Biochemist: What surface of the target does the binder cover?

Structural biologist: A helical face and the neighboring loops of a NUDIX hydrolase from Propionibacteriales, where hydrophobic side chains lie among charged ones. All structures and outcomes here are model predictions, untested by experiment.

Biochemist: The target sequence is: MVTWDMFGGGESVGVLALTPERRVVCVRQFRPGPDRVVLNIPGGFVEPGETPEQAGVRELTEETGYVSDDLTHVATAMSASSTSRRHVVIARDAQPLGSQRLDEYEDCEPVVLDVAEVRAELRAGRMTGNELVYLALDHAHLL

The starting nanobody, numbered sequentially rather than by an antibody scheme, is: EVQLVESGGGLVQAGGSLRLSCVASGITDPGRINAWYRQPPGNERDWVATIVYTLTFYADSVKGRFTVSRDNAKNTLYLQMNSLEPEDTATYYCWDFRENIWGQGTLVTVSS

That is our incumbent, the best design so far. How does the first trial, p.Leu55Thr in CDR2, compare?

Structural biologist: The modelled interface is essentially unchanged, so the incumbent stays. Threonine rests against the target's helical Arg58 as leucine does, and binder Tyr53 picks up target Gln54. A smaller, more polar residue seems enough for that contact.

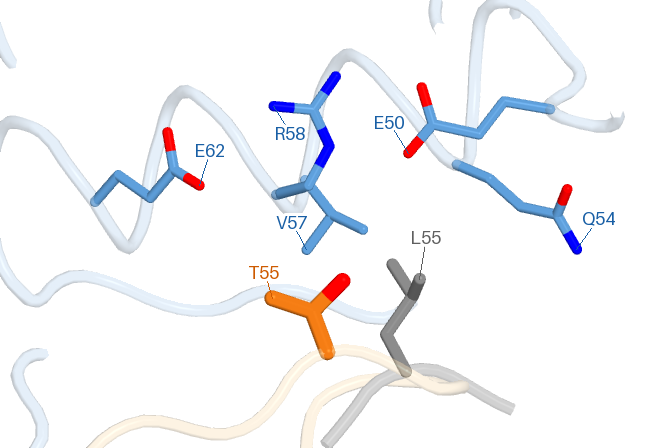
The p.Leu55Thr site near target Gln54, Val57 and Arg58, with the old side chain gray, the new one orange and target residues blue. In every panel, a dashed line is a polar contact in that particular model; the description keeps to bonds found in a majority of the models.

Biochemist: What about p.Thr50Asp, also in CDR2?

Structural biologist: It is strongly disfavored by the calculation and dropped. Thr50 lies against Leu97 in a target loop, whereas the aspartate variant cannot be placed reliably. Burying a charge beside leucine is probably costly.

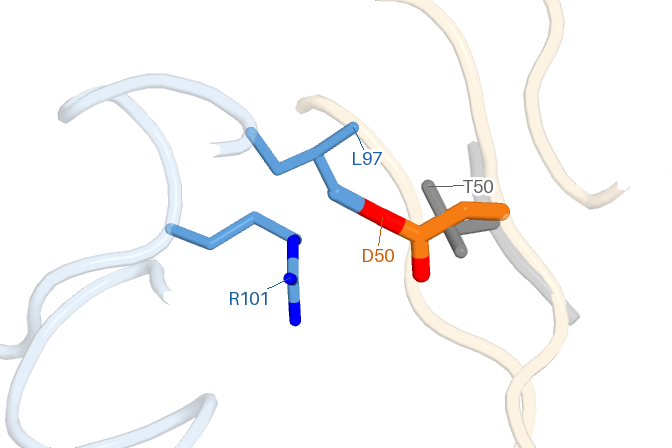
The p.Thr50Asp site with target Leu97 and Arg101.

Biochemist: And p.Leu55Phe?

Structural biologist: The modelled interface improves, making this the new incumbent. Where leucine meets only target Arg58, phenylalanine spans Gln54, Val57 and Arg58. The broad ring presumably covers more of the helix, including the hydrocarbon stems of its polar side chains.

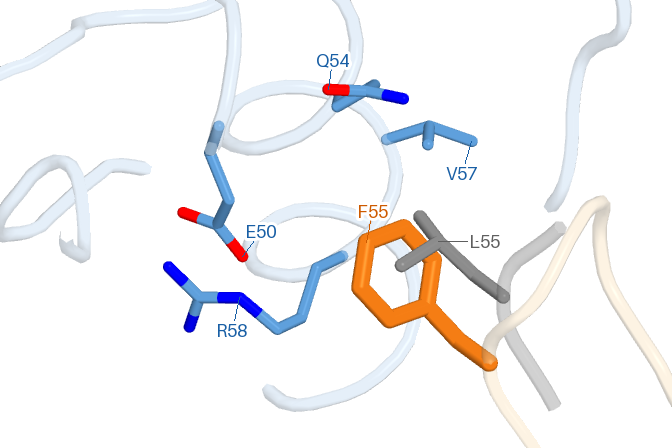
The p.Leu55Phe site with target Glu50, Gln54, Val57 and Arg58.

Biochemist: What does p.Trp95Asn do in CDR3?

Structural biologist: The calculation disfavors it, and Trp95 stays. The tryptophan only grazes target Leu97, and asparagine makes no lasting contact. Yet the binder shifts: its Phe57 reaches Leu97, while its Ile33 loses target Val67, Ser68 and Asp69. Tryptophan may therefore support the binder's own shape.

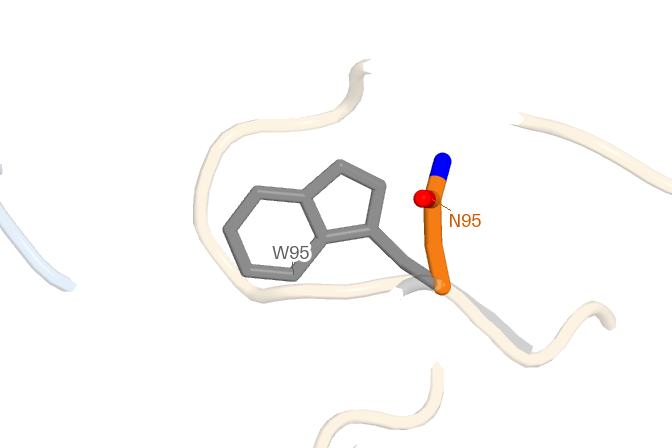
The p.Trp95Asn site, with the old binder laid onto the new pose and no target residue close enough to draw.

Biochemist: How does p.Phe57Thr in CDR2 fare?

Structural biologist: The modelled interface deteriorates, so we keep Phe57. Its ring lies against Thr61 and Glu62 of the target helix, while threonine merely brushes Thr61. Binder Phe55 takes over those two residues but gives up Gln54 and Val57, suggesting that one ring cannot cover the whole stretch.

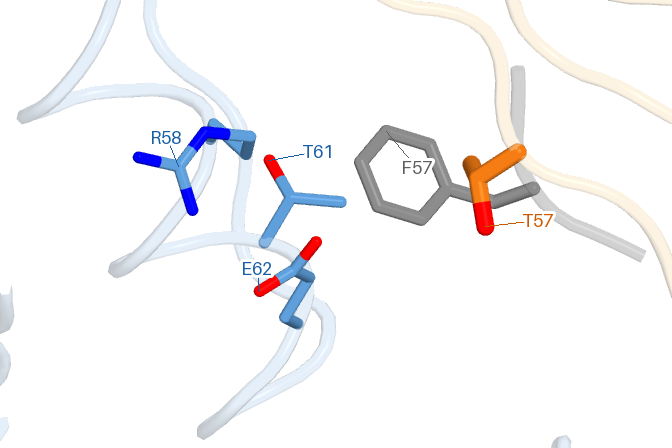
The p.Phe57Thr site with target Arg58, Thr61 and Glu62.

Biochemist: What happens with p.Tyr53Gly, in the same loop?

Structural biologist: The calculation is about neutral, and the incumbent stands. Tyr53 leans on target Asp69, and glycine has no persistent contact. Since the whole side chain can go, the ring apparently contributes little overall.

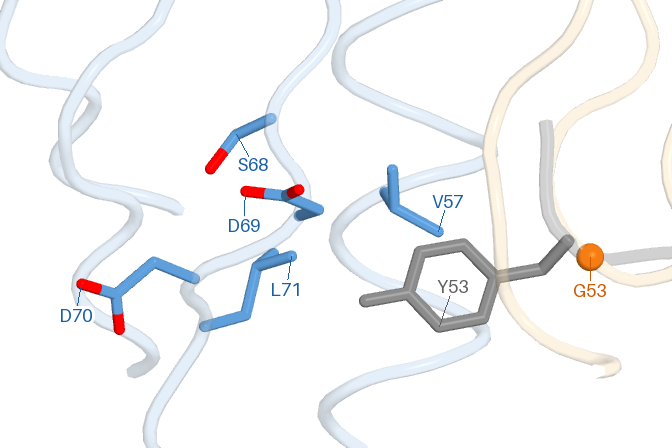
The p.Tyr53Gly site with target Val57, Ser68 and Asp69.

Biochemist: And p.Phe97Tyr in CDR3?

Structural biologist: This mutation is disfavored and set aside. Binder Phe97 sits against the target's loop residues Val67, Asp69 and Gln95. Tyrosine keeps those, adds Ser68 and hydrogen-bonds to the Asp93 backbone, while binder Trp47 gains target Leu102. These contacts do not explain the setback, though the hydroxyl might pay a price for shedding water.

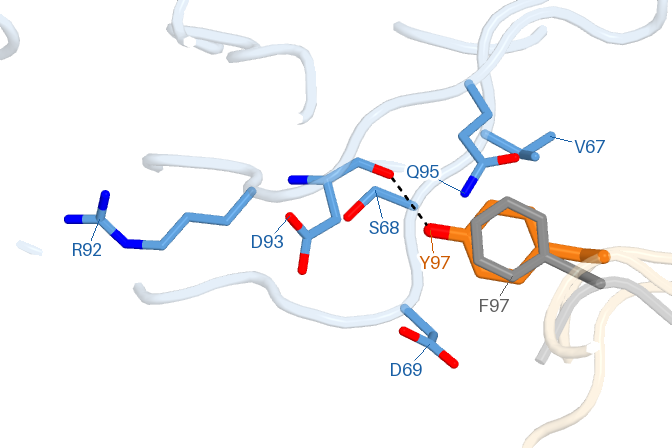
The p.Phe97Tyr site with target Val67, Asp69, Asp93 and Gln95.

Biochemist: What comes of p.Tyr53Asp?

Structural biologist: It is favored by the calculation and becomes the incumbent, carrying Phe55 along. Tyrosine's contact with target Asp69 gives way to a hydrogen bond from Gln54, whose amide suits a carboxylate partner. The binder's framework residues Tyr37 and Trp47 also gain target Leu97 and Leu102, respectively, and its Phe57 gains Arg58. Because glycine changes little here, the benefit probably comes from what aspartate adds, perhaps including better overall seating.

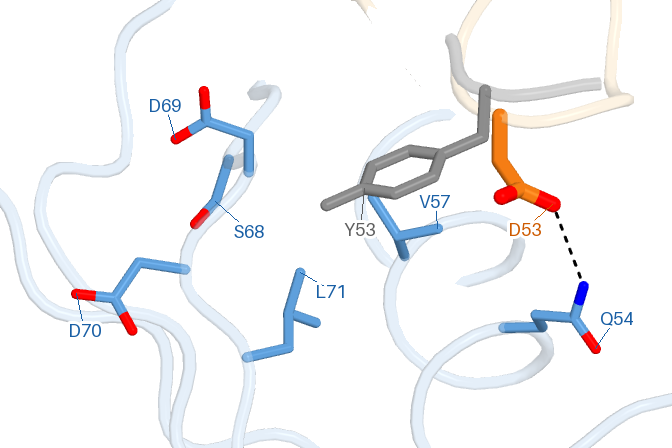
The p.Tyr53Asp site with target Gln54, Val57 and Asp69.

Biochemist: How about p.Ile33Ala in CDR1?

Structural biologist: The modelled interface deteriorates, and Ile33 is retained. Isoleucine fits against target Val67, Ser68 and Asp69. Alanine instead makes a backbone hydrogen bond to Asp69, as does binder Arg32, which also touches that residue, and binder Trp47 meets target Gln100. But the new Tyr37 and Trp47 contacts with the target leucines disappear, along with the bond between Asp53 and Gln54. Isoleucine's bulk seems to help seat the entire binder.

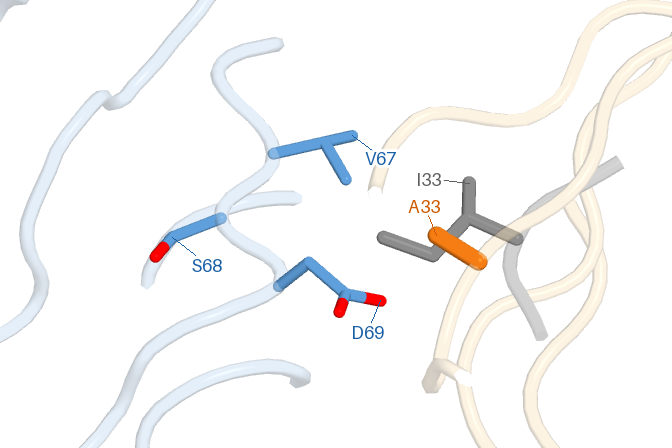
The p.Ile33Ala site with target Val67, Ser68 and Asp69.

Biochemist: What is the outcome for p.Phe97Gly?

Structural biologist: It is heavily disfavored and discarded. The incumbent's Phe97 covers target Val67, Ser68, Asp69 and Gln95, and with glycine the model finds no dependable arrangement. That suggests the ring is an anchor.

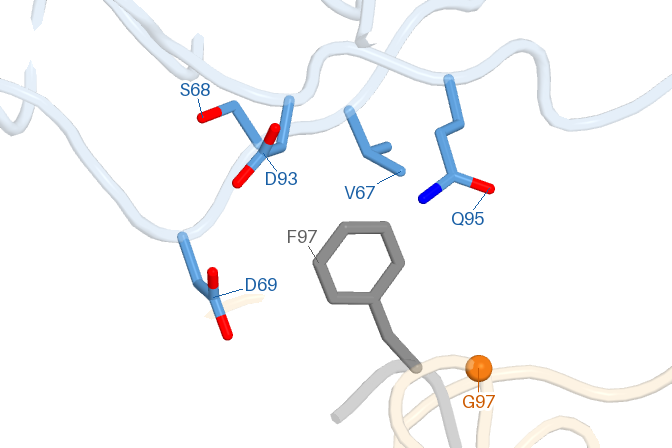
The p.Phe97Gly variant laid onto the earlier design's pose, with target Val67, Ser68, Asp69 and Gln95.

Biochemist: And p.Phe55Arg?

Structural biologist: The modelled interface deteriorates sharply, so Phe55 remains. In the incumbent it touches target Glu50, Gln54, Val57 and Arg58; with arginine, the binder's placement becomes uncertain. As the smaller threonine is tolerated in the starting design, I suspect a positive charge beside Arg58 matters more than losing the ring.

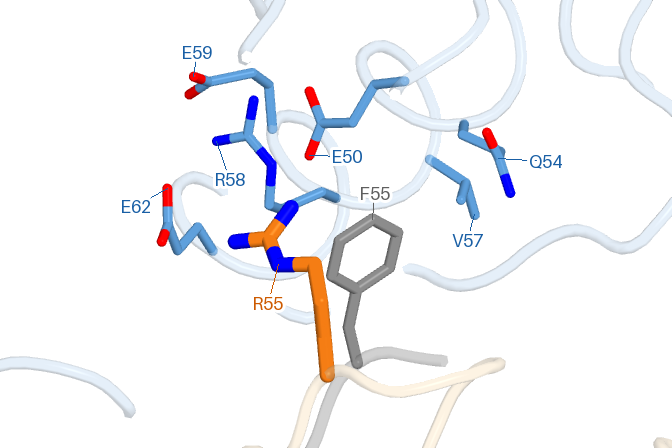
The p.Phe55Arg variant laid onto the earlier design's pose, with target Glu50, Gln54, Val57 and Arg58.

Biochemist: Where does p.Phe97Ser leave us?

Structural biologist: With the same incumbent, as the calculation strongly disfavors it. Serine sustains none of the ring's contacts with the target loops, although binder Tyr37 gains target Gly98. It is probably too short and polar to fill the space.

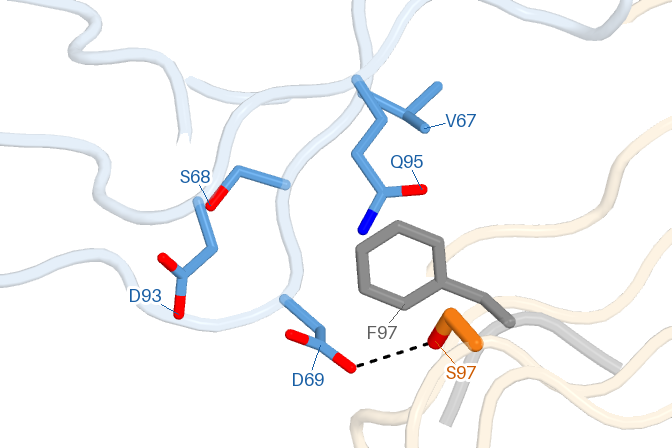
The p.Phe97Ser site with target Val67, Ser68, Asp69 and Gln95.

Biochemist: What about p.Phe97Arg?

Structural biologist: The modelled interface deteriorates markedly, and the mutation is not kept. Phenylalanine's fit against the loops gives way to an unresolved placement. Although target Asp69 is acidic, binder Arg98 already pairs with it, and another charge may sit poorly against Val67.

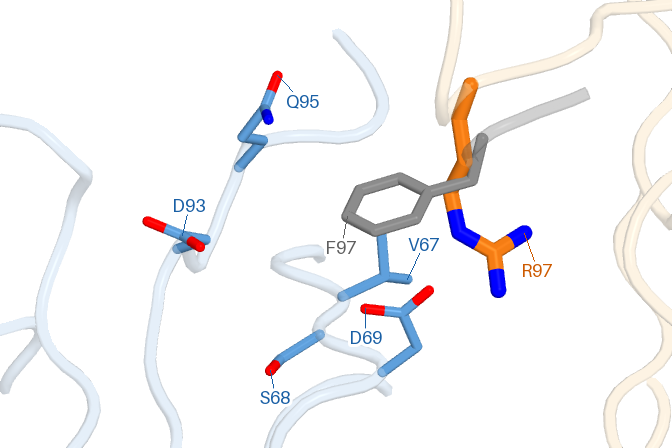
The p.Phe97Arg variant laid onto the earlier design's pose, with target Val67, Asp69, Asp93 and Gln95.

Biochemist: How does p.Ala59Ser in CDR2 turn out?

Structural biologist: The calculation shows no real difference, so Ala59 stays. Alanine just skims target Gln100, and serine holds no contact. The position looks peripheral, with little to gain from a hydroxyl.

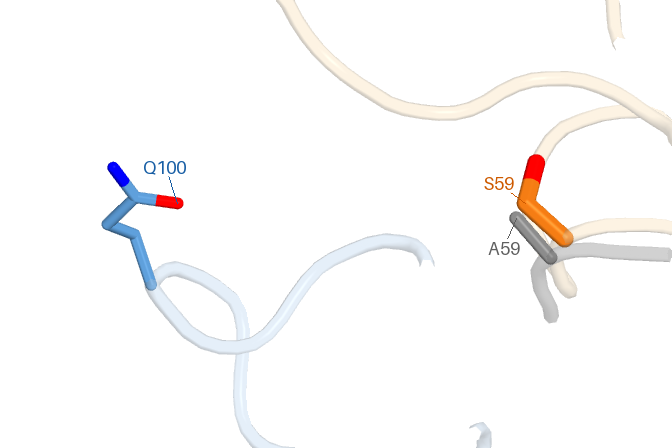
The p.Ala59Ser site with target Gln100.

Biochemist: And p.Phe97Lys?

Structural biologist: It too is strongly disfavored and dropped. The ring's hold on target Val67, Ser68, Asp69 and Gln95 is replaced by no trustworthy arrangement. As with arginine, a flexible, charged chain seems a poor substitute for a flat, nonpolar surface.

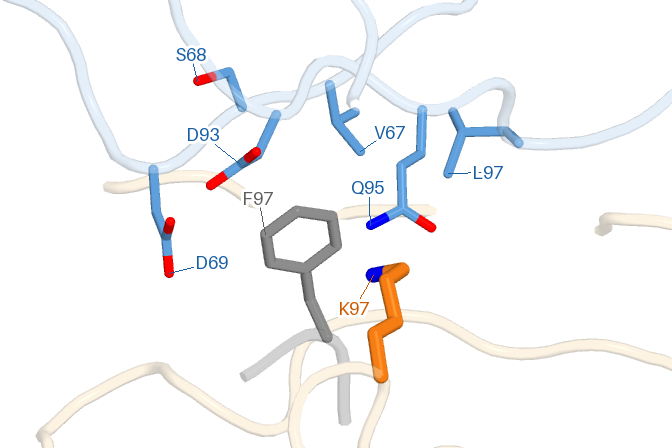
The p.Phe97Lys variant laid onto the earlier design's pose, with target Val67, Ser68, Asp69 and Gln95.

Biochemist: Which design is best overall?

Structural biologist: The one carrying p.Tyr53Asp/p.Leu55Phe. The calculation greatly favors it over the start, though confidence in its interface is moderate. Its sequence is: EVQLVESGGGLVQAGGSLRLSCVASGITDPGRINAWYRQPPGNERDWVATIVDTFTFYADSVKGRFTVSRDNAKNTLYLQMNSLEPEDTATYYCWDFRENIWGQGTLVTVSS

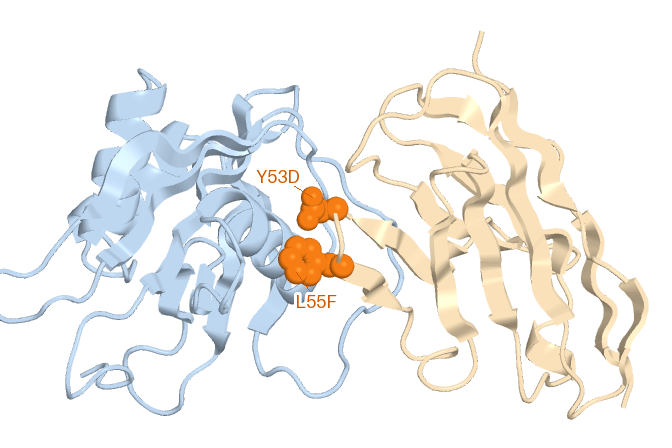
The whole final complex, with the target pale blue, the binder pale orange and the side chains that differ from the start as orange spheres.

Biochemist: So what does this target want from a binder?

Structural biologist: Along the helix, the predictions favor phenylalanines at binder positions 55 and 57, covering the face from target Gln54 to Glu62, and Asp53 as a hydrogen-bond partner for Gln54. Against the Val67 to Asp69 loop, they favor bulky nonpolar Ile33 and especially Phe97, where every replacement tried does worse. Uncharged Thr50 suits target Leu97, and Trp95 appears to support the pose. Binder Tyr37, Trp47, Val52 and the Arg98 salt bridge complete the modelled interface, but no trial mutates them.

The predictions argue against shrinking binder residues 33, 57, 95 or 97, and against aspartate at 50, arginine at 55, or a positive charge or added hydroxyl at 97. Extra hydrogen bonds alone do not ensure a better modelled interface.